The surface covered by this binder lay along the last helix of a bacterial protein, putative 2'-deoxynucleoside 5'-phosphate N-hydrolase 1, and extended onto a neighbouring strand. Every structure and outcome here was computed, and none was measured at the bench.

Our target had this sequence: MNIYFSCSITGGRNDQQIYQKMVEFMVARGHEVLTAHLSKADILEDERVISPLEVYQRDVKWVDQCDVLIAEVSTPSHGVGYEIALALLQEKPVLCCYQSGHTVSKMILGNTHPTLSLYAYQDAQDVLGELDRYLRALEISA

The starting minibinder had this one: MEKEHPTLSDEDLEDLKELVKENPAYAKYFRKLGYAAMYQMAALLRKGATEEEKKEMLEKGEQ

Folding the sequences together gives this model.
Amino acid sequence: MNIYFSCSITGGRNDQQIYQKMVEFMVARGHEVLTAHLSKADILEDERVISPLEVYQRDVKWVDQCDVLIAEVSTPSHGVGYEIALALLQEKPVLCCYQSGHTVSKMILGNTHPTLSLYAYQDAQDVLGELDRYLRALEISA
Amino acid sequence: MEKEHPTLSDEDLEDLKELVKENPAYAKYFRKLGYAAMYQMAALLRKGATEEEKKEMLEKGEQ
Repeated sequence: MNIYFSCSITGGRNDQQIYQKMVEFMVARGHEVLTAHLSKADILEDERVISPLEVYQRDVKWVDQCDVLIAEVSTPSHGVGYEIALALLQEKPVLCCYQSGHTVSKMILGNTHPTLSLYAYQDAQDVLGELDRYLRALEISA
Repeated sequence: MEKEHPTLSDEDLEDLKELVKENPAYAKYFRKLGYAAMYQMAALLRKGATEEEKKEMLEKGEQ
């Protein structure tokens, strides 16, 4: 499947580690992660992402092309929230994962869109297990 | 958060796979109504749902 992975690029090194594990897992299962570069530690140094217009156009195109959007929402991000809403309006399946105990926006927690799923995880092993089950379920419905 | 995170077991996933293999219309239903619909169908299958009960769930999802 084509996966749009959505995460905060300002979340710091600890968040980056979980993002990298999630992306590596999805790639190892044979999925194409359109946004795999966001999980890398050097994303903020990537000068190729220079123009806001270029970022916007690229990411909207990738949301349009994806089969599913997987968001890690433990760290608030305007971009992540925007991408979730855009995917849901296109009736794309969306999974929002967050670390248990983190405060997540009521705009996500209260969202009743039928293709939005939420998962509060304890650790990396937990979120990767749910990611595996979720993606296998989507393949059944593909 | 105390709200349940419905999960599908390996057995549930195999049951749903067999359901879609027998009748592909269920795949379209799951695409439209998402993971929660798959969870609800898996629960019905664990209870031994009849063909009529499965079709009723499919029809309600088309509303």

The binder had 63 residues, so any higher number belongs to the target. Its first helix gathered Leu13, Leu16, Lys17 and Val20 around target Ile140, while Asp10 formed a salt bridge with Arg136. Ala27 and Arg31 in the second helix met Ser141, and Tyr35 and Met38 in the third covered Ala137. From the opening loop, His5 reached the target's strand.

Each round mutated the best design so far, which we'll call the template. In round one, His5→Ile with Glu53→Gln was predicted to be harmful. Histidine had hydrogen-bonded to the backbone of target Leu118 and rested against Leu118, Tyr119 and Ala120, whereas Glu53 had no lasting contact. The variant could not be placed reliably, perhaps because isoleucine lacks histidine's flat, polar ring.

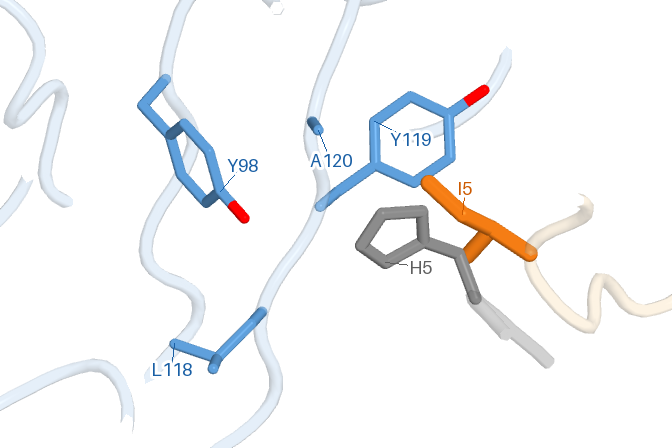
His5→Ile, with the old side chain gray, the new one orange, and target Tyr98, Leu118, Tyr119 and Ala120 blue. In every panel, a dashed line is a polar contact in that particular model; only those that persist from model to model count as bonds in the text.

Round two combined Leu8→Val, Leu13→Gln, Val20→Thr and Arg31→His, and the modelled interaction got far weaker, with no dependable arrangement. Leu13 had covered target Arg136, Ala137 and Ile140, Val20 had touched Ile140, and Arg31 had hydrogen-bonded to Ser141's backbone. Polar groups probably suited the greasy Ile140 patch poorly, though no single mutation could be blamed.

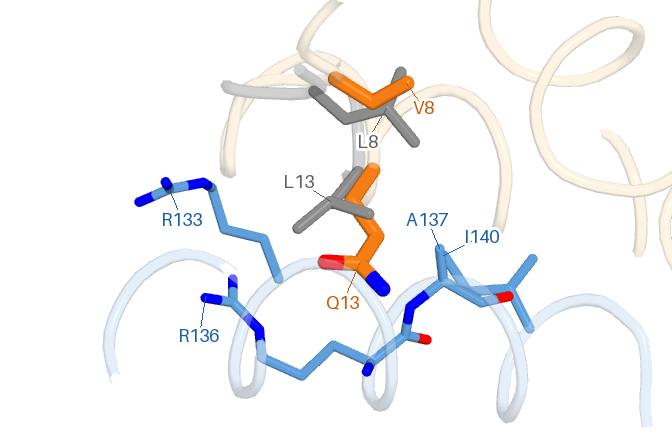
Leu13→Gln and Leu8→Val, overlaid on the template's pose, beside target Arg133, Arg136, Ala137 and Ile140.

With Asp10→Asn, Phe30→Val and Leu33→Phe, round three was expected to give a much weaker binder. Phe30 and Leu33 had only grazed the target, but Asp10 had paired with Arg136. Asparagine keeps the size and drops the charge, which may explain why no convincing complex emerged.

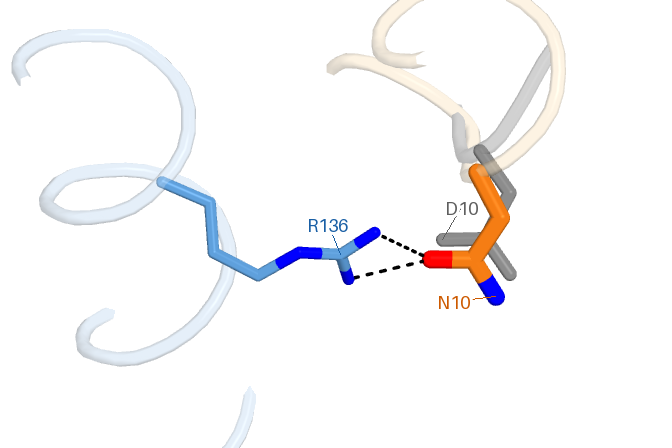
Asp10→Asn beside target Arg136.

Lys3→Phe and Leu13→Asp, in round four, were predicted to be very harmful. Lys3 had merely brushed the target from the opening loop, so the likelier cause was a carboxylate where leucine had covered Ala137 and Ile140. Burying a charge is costly, although this variant's placement was uncertain.

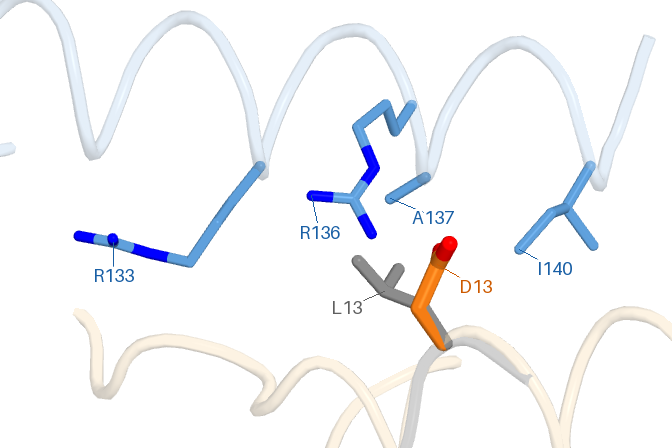
Leu13→Asp, overlaid on the template's pose, facing target Arg133, Arg136, Ala137 and Ile140.

Round five brought Ala27→Lys, Tyr29→Met and Leu33→Asn, and the modelled interaction got stronger. Alanine had reached only target Ser141, while the longer lysine also lay against Ala142 and hydrogen-bonded to its backbone. Position 29 stayed off the interface and position 33 still skimmed Pro114. Lysine seemed the likeliest contributor, but all three entered the template together.

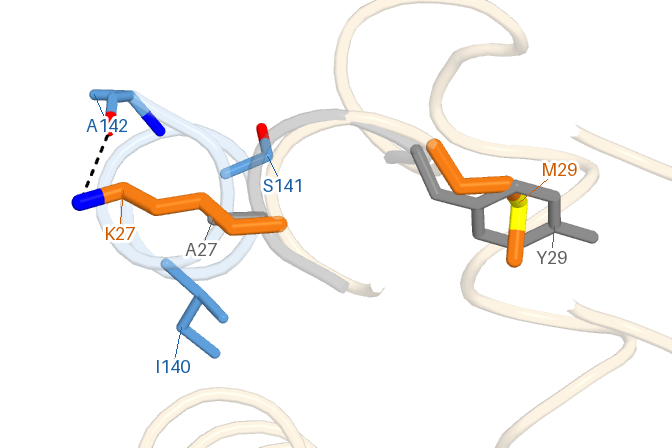
Ala27→Lys and Tyr29→Met, with target Ile140, Ser141 and Ala142.

In round six, His5→Leu, Lys27→Ser and Met38→Arg made the modelled interaction far weaker. They replaced the histidine on the strand, shortened the side chain reaching Ala142, and put a charge where methionine had covered Ala137 and Ile140. Any of these might have left the binder without a clear position.

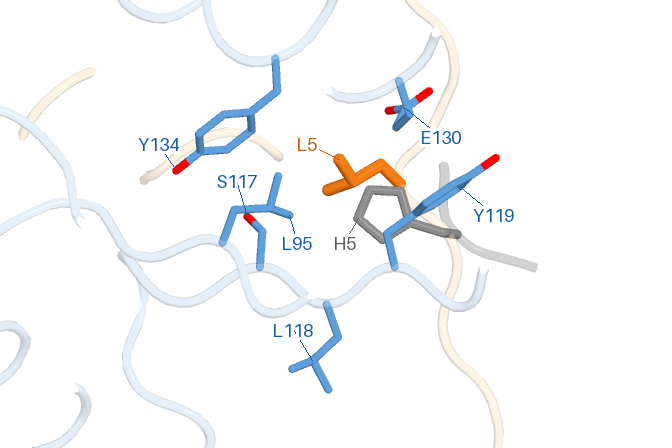
His5→Leu among target residues including Leu118, Tyr119 and Glu130.

Asp10→Glu and Lys27→His followed in round seven and were predicted to be very harmful. Glutamate kept the charge that had paired with target Arg136 but added length, and histidine lacked lysine's flexible reach toward Ala142. Geometry may have mattered at either site, but there was no trustworthy complex to inspect.

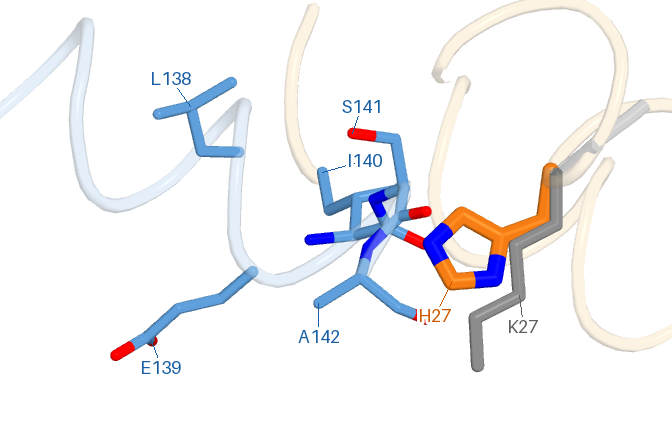
Lys27→His, overlaid on the template's pose, near target Ile140, Ser141 and Ala142.

Round eight, with Leu8→Ile, Asp10→His and Leu13→Ala, was expected to yield a much weaker binder. Leu8 had been peripheral, but the other mutations removed the acid facing Arg136 and most of a side chain covering Ile140. Those losses plausibly explained why the variant could not be positioned with confidence.

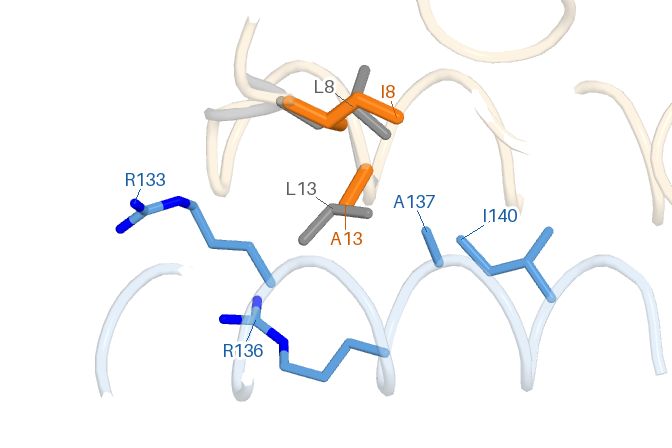
Leu13→Ala and Leu8→Ile, overlaid on the template's pose, with target Arg133, Arg136, Ala137 and Ile140.

Round nine's Pro6→Val, Ser9→Thr, Lys17→Arg and Met57→Phe were predicted to be helpful, and all were kept. Arginine leaned on target Ile140 as lysine had, position 6 lost a faint contact with Glu130, and positions 9 and 57 held no steady contact. Elsewhere, binder Arg31 settled against Ser141, while His5 stopped resting on Leu118. These shifts did not clearly explain the gain.

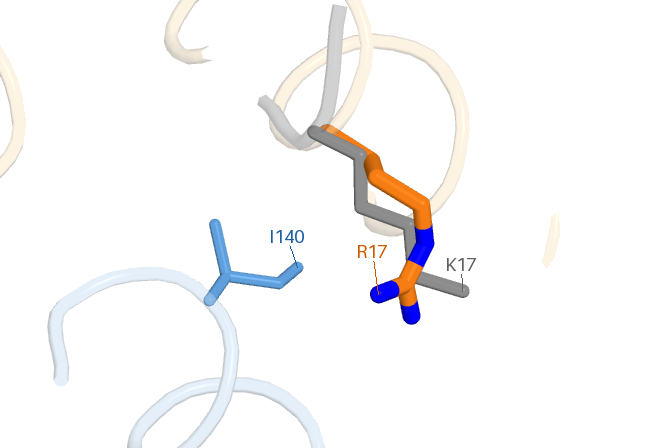
Lys17→Arg beside target Ile140.

The modelled interaction, after Thr7→Lys and Val20→Trp in round ten, got far weaker. Loop residue Thr7 had lightly touched target Tyr119, Glu130 and Arg133, and Val20 had sat against Ile140. Lysine may have been repelled by Arg133, or tryptophan may have been too bulky, but no reliable arrangement emerged to settle it.

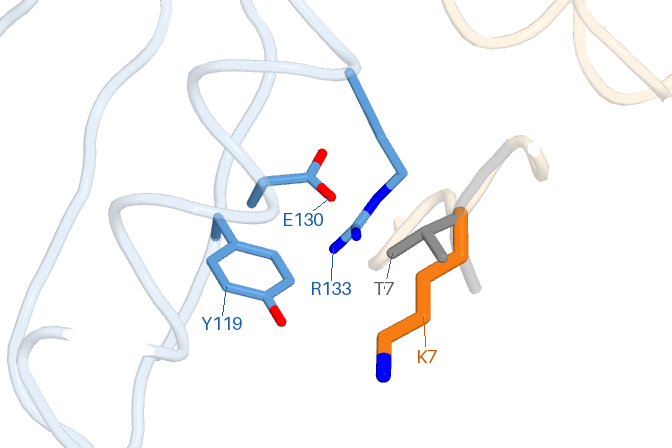
Thr7→Lys near target Tyr119, Glu130 and Arg133.

Round eleven tried Leu13→Val, Arg17→Glu and Arg31→Tyr, a set predicted to be very harmful. Two side chains lying on target Ile140 became shorter, one reversing its charge, and the arginine bonded to Ser141's backbone was gone. The binder's placement became doubtful, possibly through thinner coverage of the target helix.

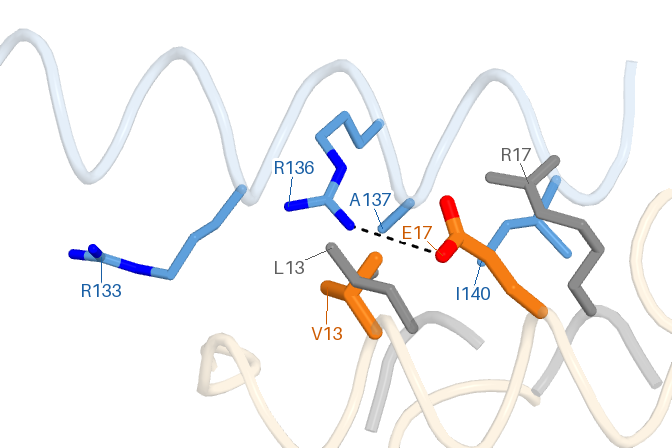
Leu13→Val and Arg17→Glu, with target Arg133, Arg136, Ala137 and Ile140.

In round twelve, Tyr39→Gln and Lys60→Glu made the modelled interaction far stronger, and both joined the template. Neither old residue had steadily touched the target. Gln39, in the third helix, now just grazed Glu130, while Glu60, in the fourth, stayed away. Elsewhere, binder His5 and Tyr35 gained packing against Glu130, as did Lys27 against Ala142, while Arg31 kept only its hydrogen bond to Ser141. The benefit may therefore have been indirect, through a change in how the binder sat.

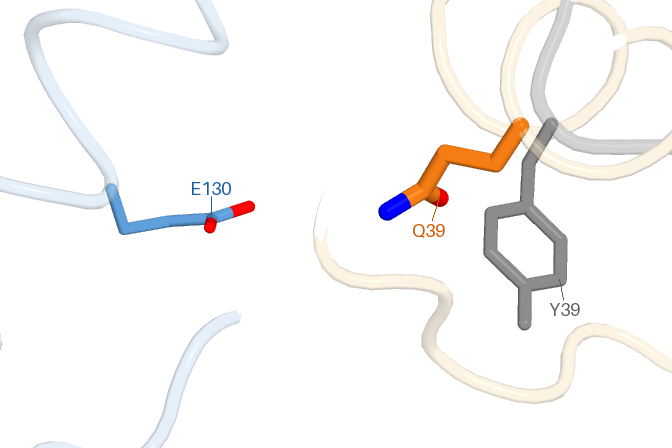
Tyr39→Gln beside target Glu130.

His5→Val with Arg31→Val, in round thirteen, was expected to produce a much weaker binder. His5 had by now lain against target Tyr119 and Glu130, and valine held neither contact. Val31 touched Ser141 but could not supply arginine's hydrogen bond. Short, nonpolar side chains apparently served poorly at one or both positions.

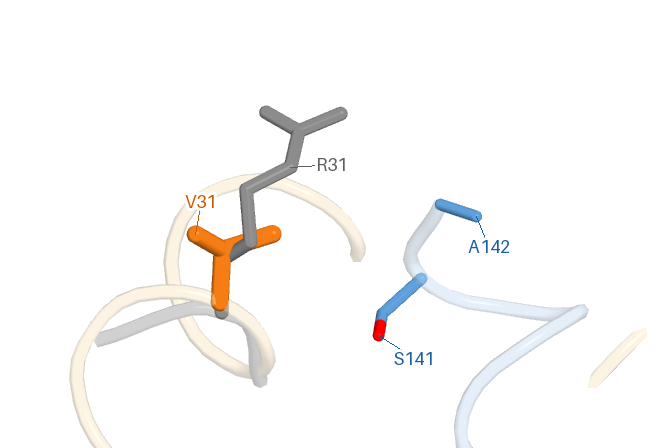
Arg31→Val near target Ser141 and Ala142.

Round fourteen introduced Glu2→Leu, Thr7→Ser, Lys27→Ala and Lys55→Arg, and the modelled interaction got weaker. Serine kept threonine's contact with target Arg133 and added hydrogen bonds to Glu130 and Arg133. However, alanine no longer reached Ala142, and binder His5 lost its packing against Tyr119 and Glu130. Positions 2 and 55 remained off the interface. The losses seemingly outweighed the new bonds.

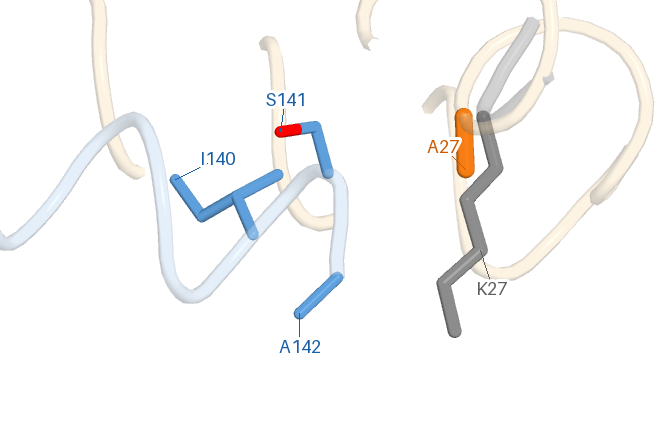
Lys27→Ala, with target Ile140, Ser141 and Ala142.

Glu11→Lys and Leu45→Ile, in round fifteen, were predicted to be harmless but brought no gain, so the template stood. These positions, in the first and third helices, had no steady target contact before or after, which probably explained why even a charge reversal was tolerated.

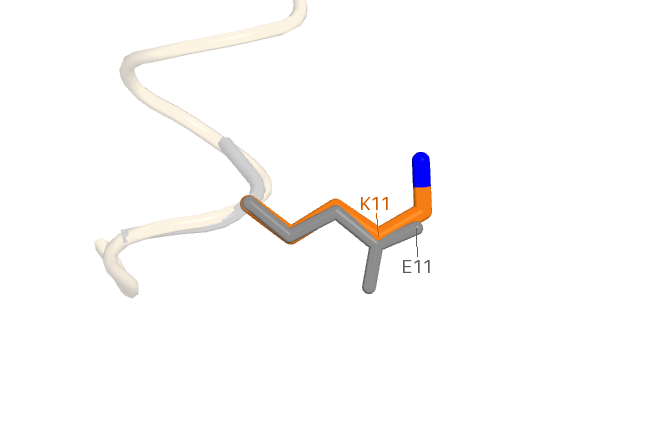
Glu11→Lys, with no target residue close enough to draw.

Round sixteen paired Leu45→Ile with Glu62→Leu, leaving the modelled interaction about the same. Neither position 45 nor position 62, in the fourth helix, engaged the target with either side chain. Binder Arg31 regained its packing against Ser141 without evident benefit, and the template was retained.

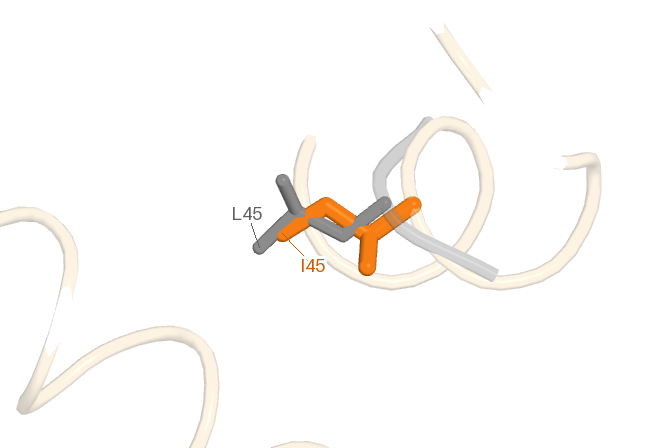
Leu45→Ile, with no target residue near enough to show.

The best design was thus the one from round twelve, expected to be a far stronger binder than the start. It carried the mutations of rounds five, nine and twelve, and its sequence was: MEKEHVTLTDEDLEDLRELVKENPAYKKMFRKNGYAAMQQMAALLRKGATEEEKKEFLEEGEQ

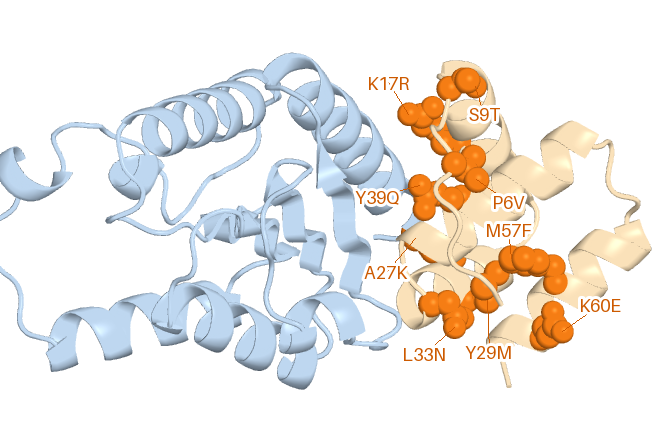
The whole final complex, with the target pale blue, the binder pale orange and side chains differing from the start as orange spheres.

So what did this target want? The predictions favored nonpolar cover for its Ala137 and Ile140 patch, supplied by binder Leu13, Val20 and Met38. Arg17 also lay on Ile140, despite the nearby positive charge of target Arg136. Around that patch, they favored an aspartate at 10 to pair with Arg136, and long hydrogen-bond donors, Lys27 and Arg31, to reach the backbone of Ala142 and Ser141. At the other end, His5 lay against Tyr119 and Glu130, a small Thr7 met Arg133, and Tyr35 hydrogen-bonded to Glu130 while covering Tyr134 and Ala137.

Because mutations always came in groups, each preference remained an inference. With that caution, the predictions favored avoiding smaller or polar residues at 13, aliphatic replacements for His5, a polar or bulky residue at 20, a charge at 38, any of the tested substitutes for Asp10, and side chains at 27 and 31 that lacked the flexible reach of lysine and arginine.